# Nanobody variants against a ferritin-like diiron protein

The target was a bacterial ferritin-like diiron domain-containing protein.

Target sequence: MDKEKVIECLNELLENELAGVVRYSHYAFMVFGHNRIPICSWLRSQAQESLTHANQIGEHITALGGHPSLKIGSLLESNKHKINDILKESLGHETHQVSVLHKLLKMVEGKSILLEEFAREMIVDEEMHIAEVEKMIKEPK

Starting nanobody, numbered sequentially along the chain: QLQLVESGGGLVQAGGSMRLSCAASRNIVDYIAGWHRQAPGKQRELVAKIKRDITIYADSVKGRFTISRDNTKNTVYLQMNSLKVEDTAVYYCAAREYGELKSYWGQGTQVTVSS

Predicted starting complex, target first:
């Protein structure tokens, strides 16, 4: 296992999860309309989940003797207020995170049971989140 | 502290059905819940997870197993149909509260599928 490349990948994941905390908090401020209350509650819970993931990733980094990054991943000032526009933006963010998680999995599978299980669990969690967002974007008939 | 208690395991013939239950000691509406299994000499593997109305399944059980929950009874279910000998394992219920680090696990229940 190339420990330094794994730490680099974990830091990319960490930076994206910290960006998620900021993004989801900001999205909750930007939602307008009569459906605001339940959507804001959901968005704030996504910020909390992103922080949970960031904490898990950070612990793995230090357990490997790495230094957790202080950088925050990509943020976007799109000035959107419609629920579906905000959700589509978040979907792009989460889809990118899944791609980085698959990169991590390739580096650690068959080499570290702990990190392999972590990567697989994170992928499942993110894919369940993406599926939830996709259902929210769909228009009811 | 959340406690999880599995029930419903036992011996079943191949092709049969069985339902596992996981009783939680408190309301779990804000938890991600699931079932894992461990066969002798193998790593523990995910079987199914449920998060609100979203479910996911391992490929080996898709179409045969169904995860569900009843929030009024604080219970998670795993309906297992068309059981195969390779489904023989100890099945564990697990749950994690949204936004929290700690996962809670049950003691496990044995499922044995005989040919």
């Amino acid at each position: 296992m190339d420990k330094e490349k794994v730490i680099e990948c974990l830091n990319e994941l960490l930076e994206n999860e910290l960006a998620g905390v900021v993004r989801y908090s900001h999205y909750a401020f930007m939602v307008f309309g009569h459906n605001r209350i339940p959507i804001c509650s959901w968005l704030r819970s996504q910020a909390q989940e992103s922080l949970t993931h960031a904490n898990q990733i950070g612990e793995h980094i230090t357990a490997l003797g790495g230094h957790p990054s202080l950088k925050i991943g990509s943020l976007l000032e799109s000035n959107k207020h419609k629920i579906n526009d905000i959700l589509k933006e978040s979907l792009g963010h989460e889809t990118h995170q899944v791609s980085v998680l698959h990169k991590l999995l390739k580096m650690v599978e068959g080499k570290s049971i702990l990190l392999e299980e972590f990567a697989r669990e994170m992928i499942v969690d993110e894919e369940m989140h993406i599926a939830e967002v996709e259902k929210m974007i769909k228009e009811p008939k | 502290q959340l406690q999880l208690v599995e029930s419903g395991g036992g011996l079943v013939q191949a092709g049969g059905s069985m339902r596992l239950s996981c009783a939680a000691s408190r309301n779990i509406v804000d938890y991600i819940a699931g079932w894992h299994r461990q066969a002798p000499g193998k790593q523990r593997e995910l079987v199914a997870k449920i998060k609100r109305d979203i479910t996911i399944y391992a490929d080996s059980v898709k179409g045969r197993f169904t995860i569900s929950r009843d929030n009024t009874k604080n219970t998670v279910y795993l309906q297992m149909n068309s059981l195969k000998v390779e489904d023989t394992a100890v099945y564990y219920c697990a749950a994690r509260e949204y936004g929290e680090l700690k996962s809670y696990w049950g003691q496990g229940t044995q499922v044995t599928v005989s040919s």

All structures and binding effects described here were predicted by computation, and none was measured.

Mutant 1. R52L replaced the binder's Arg52 in CDR2, which formed a salt bridge with target Glu132. The substitution was predicted to be severely damaging, and the starting sequence remained the working design. The mutant could not be placed reliably on the target. Leucine cannot pair with a carboxylate, so loss of the charge was a plausible cause.

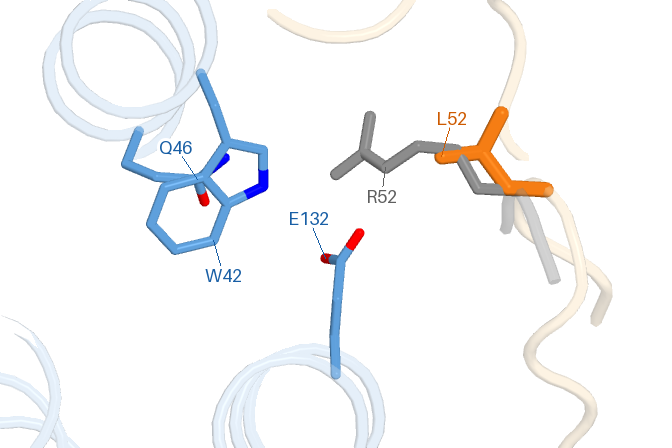
R52L is shown near target Trp42, Gln46 and Glu132, with the old side chain in gray, the new one in orange and the target's residues in blue. Only one of the repeated predictions is pictured each time, with dashes for its possible hydrogen bonds; the description keeps to bonds found in a majority of the models.

Mutant 2. I54V/Y98P changed two binder loops. Ile54 in CDR2 lay against target Met128, Ala131, Glu132 and Lys135, while Tyr98 in CDR3 rested on target Ser45, Gln46 and Glu49 and hydrogen-bonded to Gln46. The pair was expected to reduce affinity sharply and was dropped. No dependable complex emerged. Valine may have covered too little surface, or proline may have distorted CDR3.

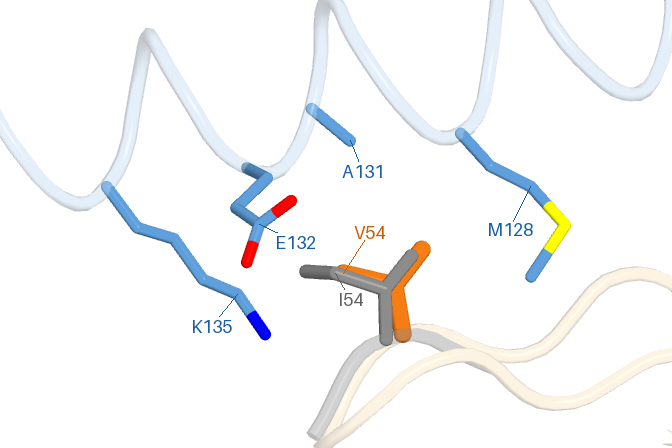
I54V is shown with target Met128, Ala131, Glu132 and Lys135.

Mutant 3. I56V/Y98F shortened the binder's Ile56 in CDR2, which sat on target Val124 and Met128, and removed the hydroxyl from Tyr98, the hydrogen-bond partner of target Gln46. This was a far poorer predicted binder and was set aside. Its position on the target was uncertain. Either thinner hydrophobic packing or a lost polar contact could have been responsible, conservative though both substitutions were.

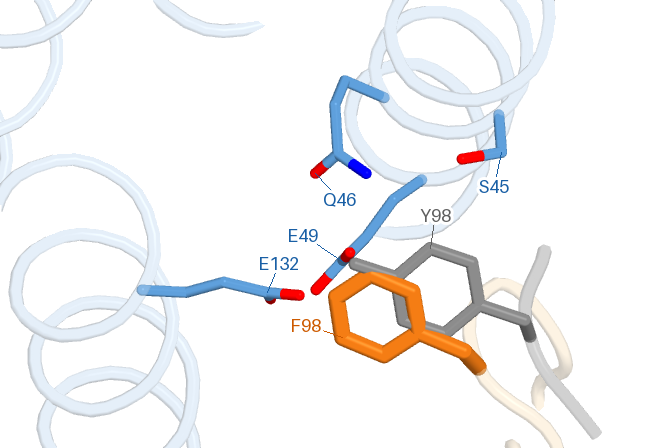
Y98F is shown with target Ser45, Gln46, Glu49 and Glu132.

Mutant 4. I56R/S103K put positive charges in place of Ile56, on target Val124 and Met128, and of CDR3 Ser103, which had no persistent partner. The pair was predicted to be advantageous and became the working design. Arg56 kept the same hydrophobic neighbours, and Lys103 formed a salt bridge with target Glu121. Elsewhere, binder Lys49 gained packing against that glutamate, while binder Arg96 lost its bridge to target Asp125. Added positive charge probably suited this acidic surface, although neither substitution was tested alone.

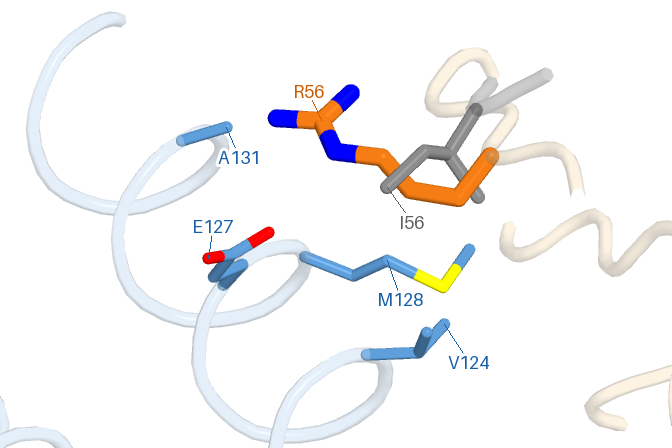
I56R is shown with target Val124, Glu127, Met128 and Ala131.

Mutant 5. D53I/R56K/L101F altered CDR2 Asp53, which paired with target Lys135, along with Arg56 on target Val124 and Met128, and CDR3 Leu101 on target Gln56. A large loss of affinity was predicted, so the working design stood. The modelling gave no trustworthy arrangement. The missing salt bridge, the shorter side chain at 56 and the bulky ring at 101 were all possible causes.

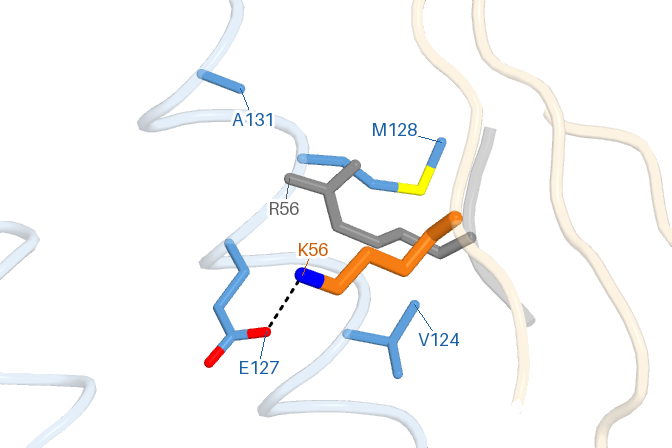
R56K is shown with target Val124, Glu127, Met128 and Ala131.

Mutant 6. I54H/R96H introduced histidines at Ile54, then touching target Met128, Ala131 and Lys135, and at CDR3 Arg96, which bridged to target Glu49. The combination was predicted to be highly damaging and was not kept. Its contacts could not be assigned reliably. Histidine is more polar than isoleucine and mostly uncharged at neutral pH, so it may have served poorly in both roles.

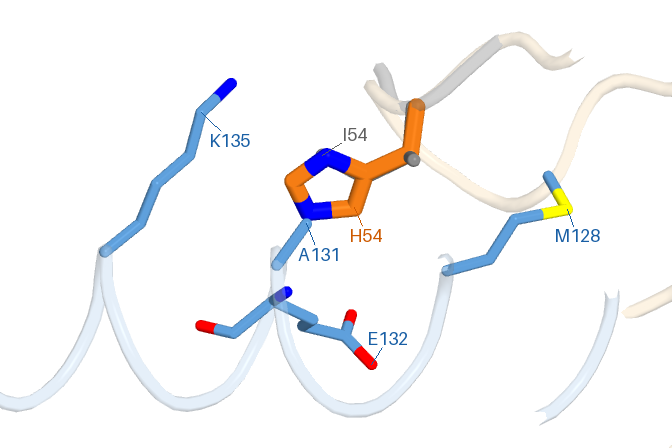
I54H is shown with target Met128, Ala131, Glu132 and Lys135, with the mutant laid onto the earlier design's pose.

Mutant 7. T55W/G99K enlarged CDR2 Thr55, which only grazed target Met128, and CDR3 Gly99, whose backbone hydrogen-bonded to target Glu49 and Thr52. The mutant was expected to have much lower affinity and was discarded. No clear binding geometry was found. A side chain at 99 might have disturbed the close approach of the backbone, though the large tryptophan could also have interfered.

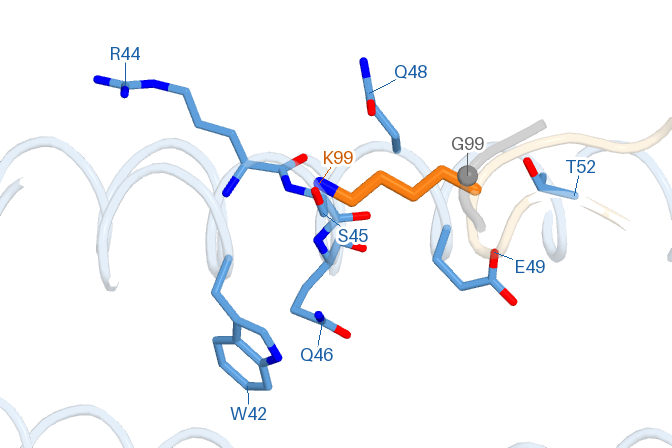
G99K is overlaid on the earlier design's pose, near target residues including Ser45, Gln48, Glu49 and Thr52.

Mutant 8. R56Y exchanged the binder arginine lying on target Val124 and Met128 for an aromatic residue. This single substitution was expected to enhance affinity and was carried forward. Tyr56 touched the same residues, and its ring probably suited that hydrophobic patch better than a flexible, charged chain. The gain came even though binder Asp53 now sat near the like charge of target Glu132 and binder Lys49 lost its packing against target Glu121.

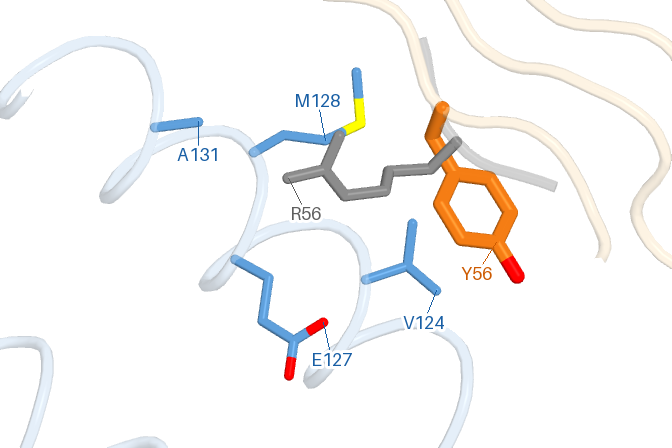
R56Y is shown with target Val124, Glu127, Met128 and Ala131.

Mutant 9. I32A/I54V/L101A trimmed three binder side chains. Ile32 in CDR1 brushed target Glu49, Ile54 covered target Met128, Ala131, Glu132 and Lys135, and Leu101 met target Thr52, Asn55 and Gln56. The result was a much poorer predicted binder and was not retained. Ala32 had no lasting contact, Val54 reached only Met128 and Glu132, and Ala101 skimmed Thr52 and Gln56. Salt bridges from binder Lys49, Lys51 and Asp53 to target Glu121, Glu132 and Lys135, respectively, also disappeared. Reduced packing at 54 may have loosened CDR2, but that substitution was not isolated.

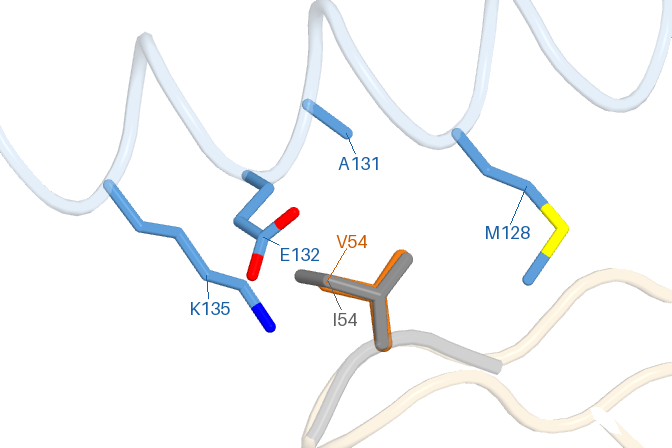
I54V is shown beside target Met128, Ala131, Glu132 and Lys135.

Mutant 10. K49L removed the charge from CDR2 Lys49, which bridged to target Glu121 and Asp125 and leaned on Met128. It was predicted to be strongly damaging, and lysine stayed. Leu49 still touched Met128 but made no salt bridges. The binder's framework Leu46 also lost contact with target Val124, as did Leu101 with target Asn55. Hydrophobic contact at 49 apparently could not replace charge pairing.

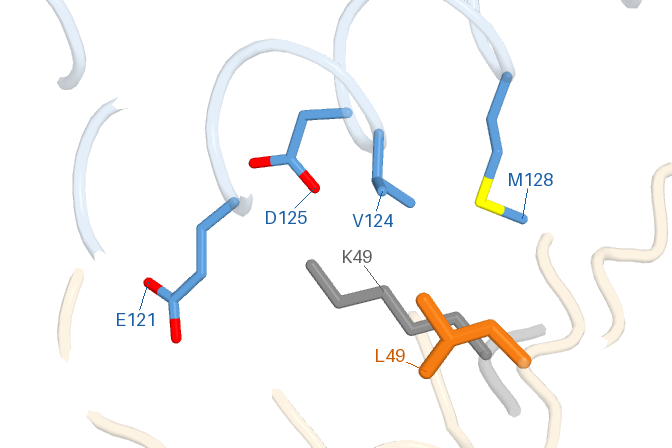
K49L is shown with target Glu121, Val124, Asp125 and Met128.

Mutant 11. L101A alone shortened the binder leucine resting on target Thr52, Asn55 and Gln56. It was predicted to be tolerated, with essentially no change, and the working design stayed as it was. Ala101 made only glancing contact with Thr52 and Gln56. Leucine therefore seemed to add little on this polar surface, which suggested that the loss in mutant 9 involved its other substitutions.

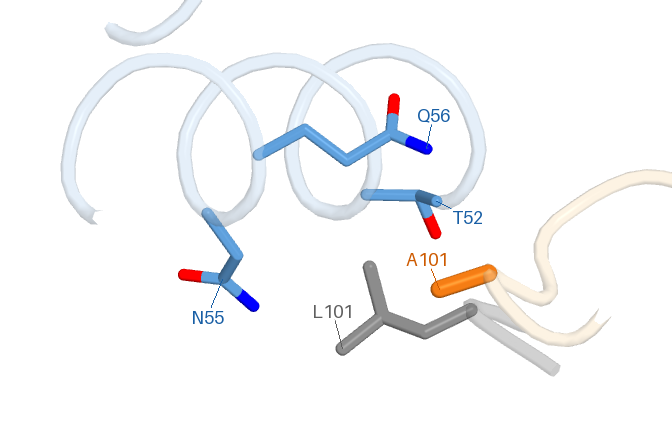
L101A is shown with target Thr52, Asn55 and Gln56.

Mutant 12. Y98I/E100N/L101A changed CDR3, where Tyr98 by then only brushed target Glu49, the Glu100 backbone hydrogen-bonded to target Thr52, and Leu101 lay on target Thr52, Asn55 and Gln56. This was a better predicted binder and became the working design. Ile98 packed against Glu49, Asn100 kept the backbone bond, and Ala101 touched Gln56. Binder Arg52 gained packing against target Glu132, while Lys49 lost its bridge to target Glu121. Since L101A alone had been neutral, a closer fit at 98 or removal of a negative charge near an acidic target may have helped.

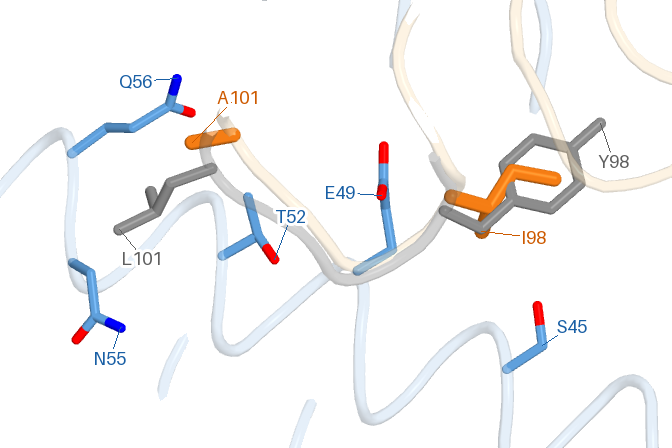
L101A and Y98I are shown with target Ser45, Glu49, Thr52, Asn55 and Gln56.

Mutant 13. R52Y/R96K replaced two binder arginines. Arg52 hydrogen-bonded to target Ser45 and both packed and paired with Glu132, while Arg96 bridged to target Glu49 and Asp125. Affinity was expected to fall steeply, and both arginines were retained. Tyr52 scarcely reached Glu132, and Lys96 paired only with Glu49. Binder Lys49 regained its bridge to target Glu121, but Asn100 and Ala101 lost their contacts with target Thr52 and Gln56. Lost charge at 52 and shorter reach at 96 were both plausible causes.

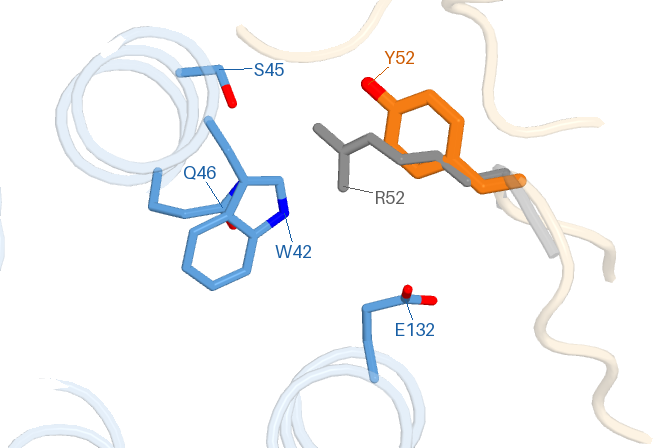
R52Y is shown with target Trp42, Ser45, Gln46 and Glu132.

Mutant 14. K51Y/R96N changed CDR2 Lys51, in light contact with target Gln46, Met128, His129 and Glu132, and Arg96, the partner of target Glu49 and Asp125. The pair was predicted to be very damaging and was dropped. No reliable interface was modelled. Removing positive charges from beside these acidic residues may explain the result.

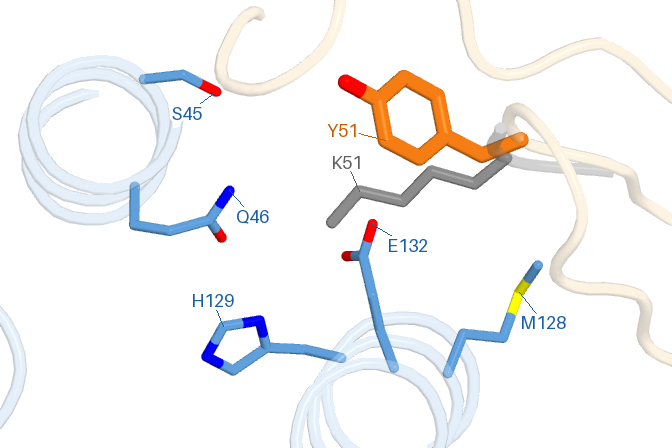
K51Y is superposed on the earlier design's pose, with target Ser45, Gln46, Met128, His129 and Glu132.

Mutant 15. I54Y/G99N enlarged Ile54, seated on target Met128, Ala131, Glu132 and Lys135, and Gly99, bonded through its backbone to target Glu49 and Thr52. It was a far poorer predicted binder and went no further. Its placement remained unresolved, so crowding at either position was only a possible explanation.

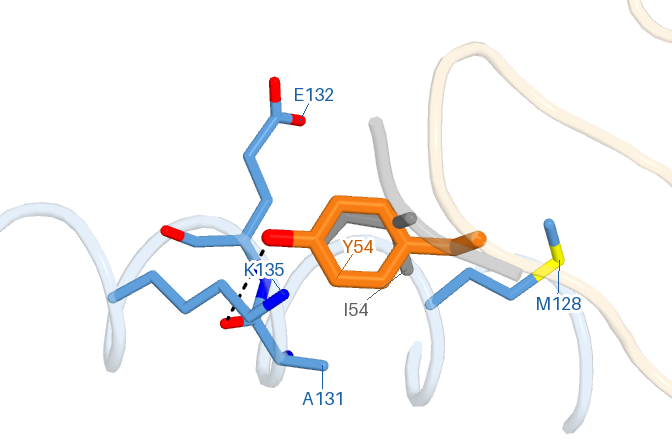
I54Y is shown with target Met128, Ala131, Glu132 and Lys135.

Mutant 16. R52K/G99V/N100E altered Arg52, which engaged target Ser45 and Glu132, together with Gly99 and Asn100, whose backbones bonded to target Thr52 and, for Gly99, Glu49. The set was expected to reduce affinity greatly and was not adopted. Lys52 had no stable partner, Val99 met target Gln48 and kept only the Thr52 bond, and Glu100 grazed Thr52. Target Glu49 paired with binder Lys51 in place of Arg96, and binder Ile54 lost target Ala131. Binder Asp53 no longer sat close to target Glu132, but this did not compensate. Charge alone may have been insufficient at 52, or the CDR3 substitutions may have shifted the interface.

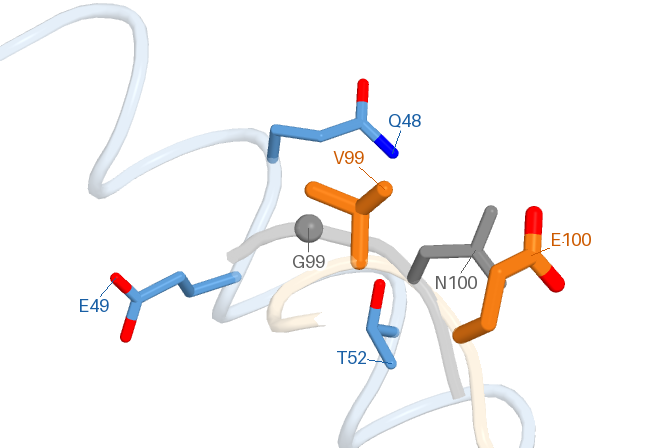
G99V and N100E are shown with target Gln48, Glu49 and Thr52.

Mutant 17. K49N/R96D neutralised Lys49, which paired with target Asp125 and touched Met128, and reversed the charge of Arg96, which bridged to target Glu49 and Asp125. The combination was predicted to be severely damaging, leaving the working design unchanged. No credible complex was obtained. The substitutions probably deprived those acidic residues of their partners and added repulsion.

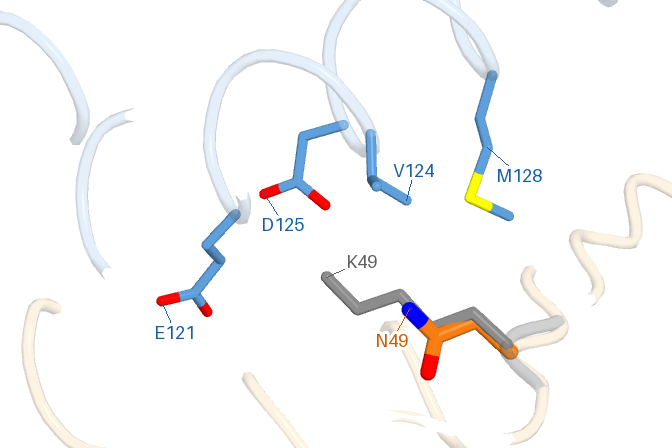
K49N is laid onto the earlier design's pose, with target Glu121, Val124, Asp125 and Met128.

The best design overall was mutant 12, which carried I56Y/Y98I/E100N/L101A/S103K relative to the start. It was a far better predicted binder than the starting nanobody, and its interface was modelled with confidence.

Final sequence: QLQLVESGGGLVQAGGSMRLSCAASRNIVDYIAGWHRQAPGKQRELVAKIKRDITYYADSVKGRFTISRDNTKNTVYLQMNSLKVEDTAVYYCAAREIGNAKKYWGQGTQVTVSS

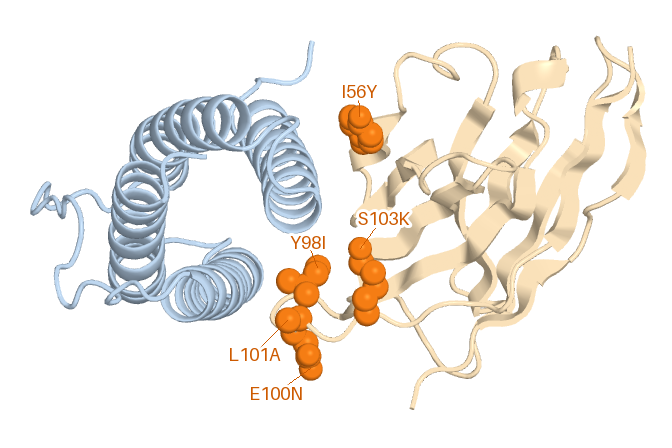
The whole final complex is shown with the target in pale blue, the binder in pale orange and the side chains that differ from the start as orange spheres.

The predictions favored a binder that set positive side chains against the acidic residues of the target's helices. Binder Lys49 paired with target Asp125, Arg52 with target Glu132, Arg96 with target Glu49 and Asp125, and Lys103 with target Glu121. Single substitutions supported the roles of 49 and 52, whereas the evidence for 96 and 103 came from combinations. Both mutants carrying lysine at 52 or 96 fared poorly, making arginine the safer choice there.

The predictions also favored hydrophobic cover over target Val124, Met128 and Ala131, supplied by binder Leu46, Ile54 and Tyr56, with tyrosine preferred to arginine at 56. In CDR3, the favored arrangement had Ile98 against target Glu49 and the backbones of Gly99 and Asn100 bonded to target Thr52, while alanine sufficed at 101. The changes to avoid were removing the positive charge at binder positions 49, 52 or 96, replacing Ile54, and adding a side chain at Gly99, although 54, 96 and 99 were only ever varied alongside other positions.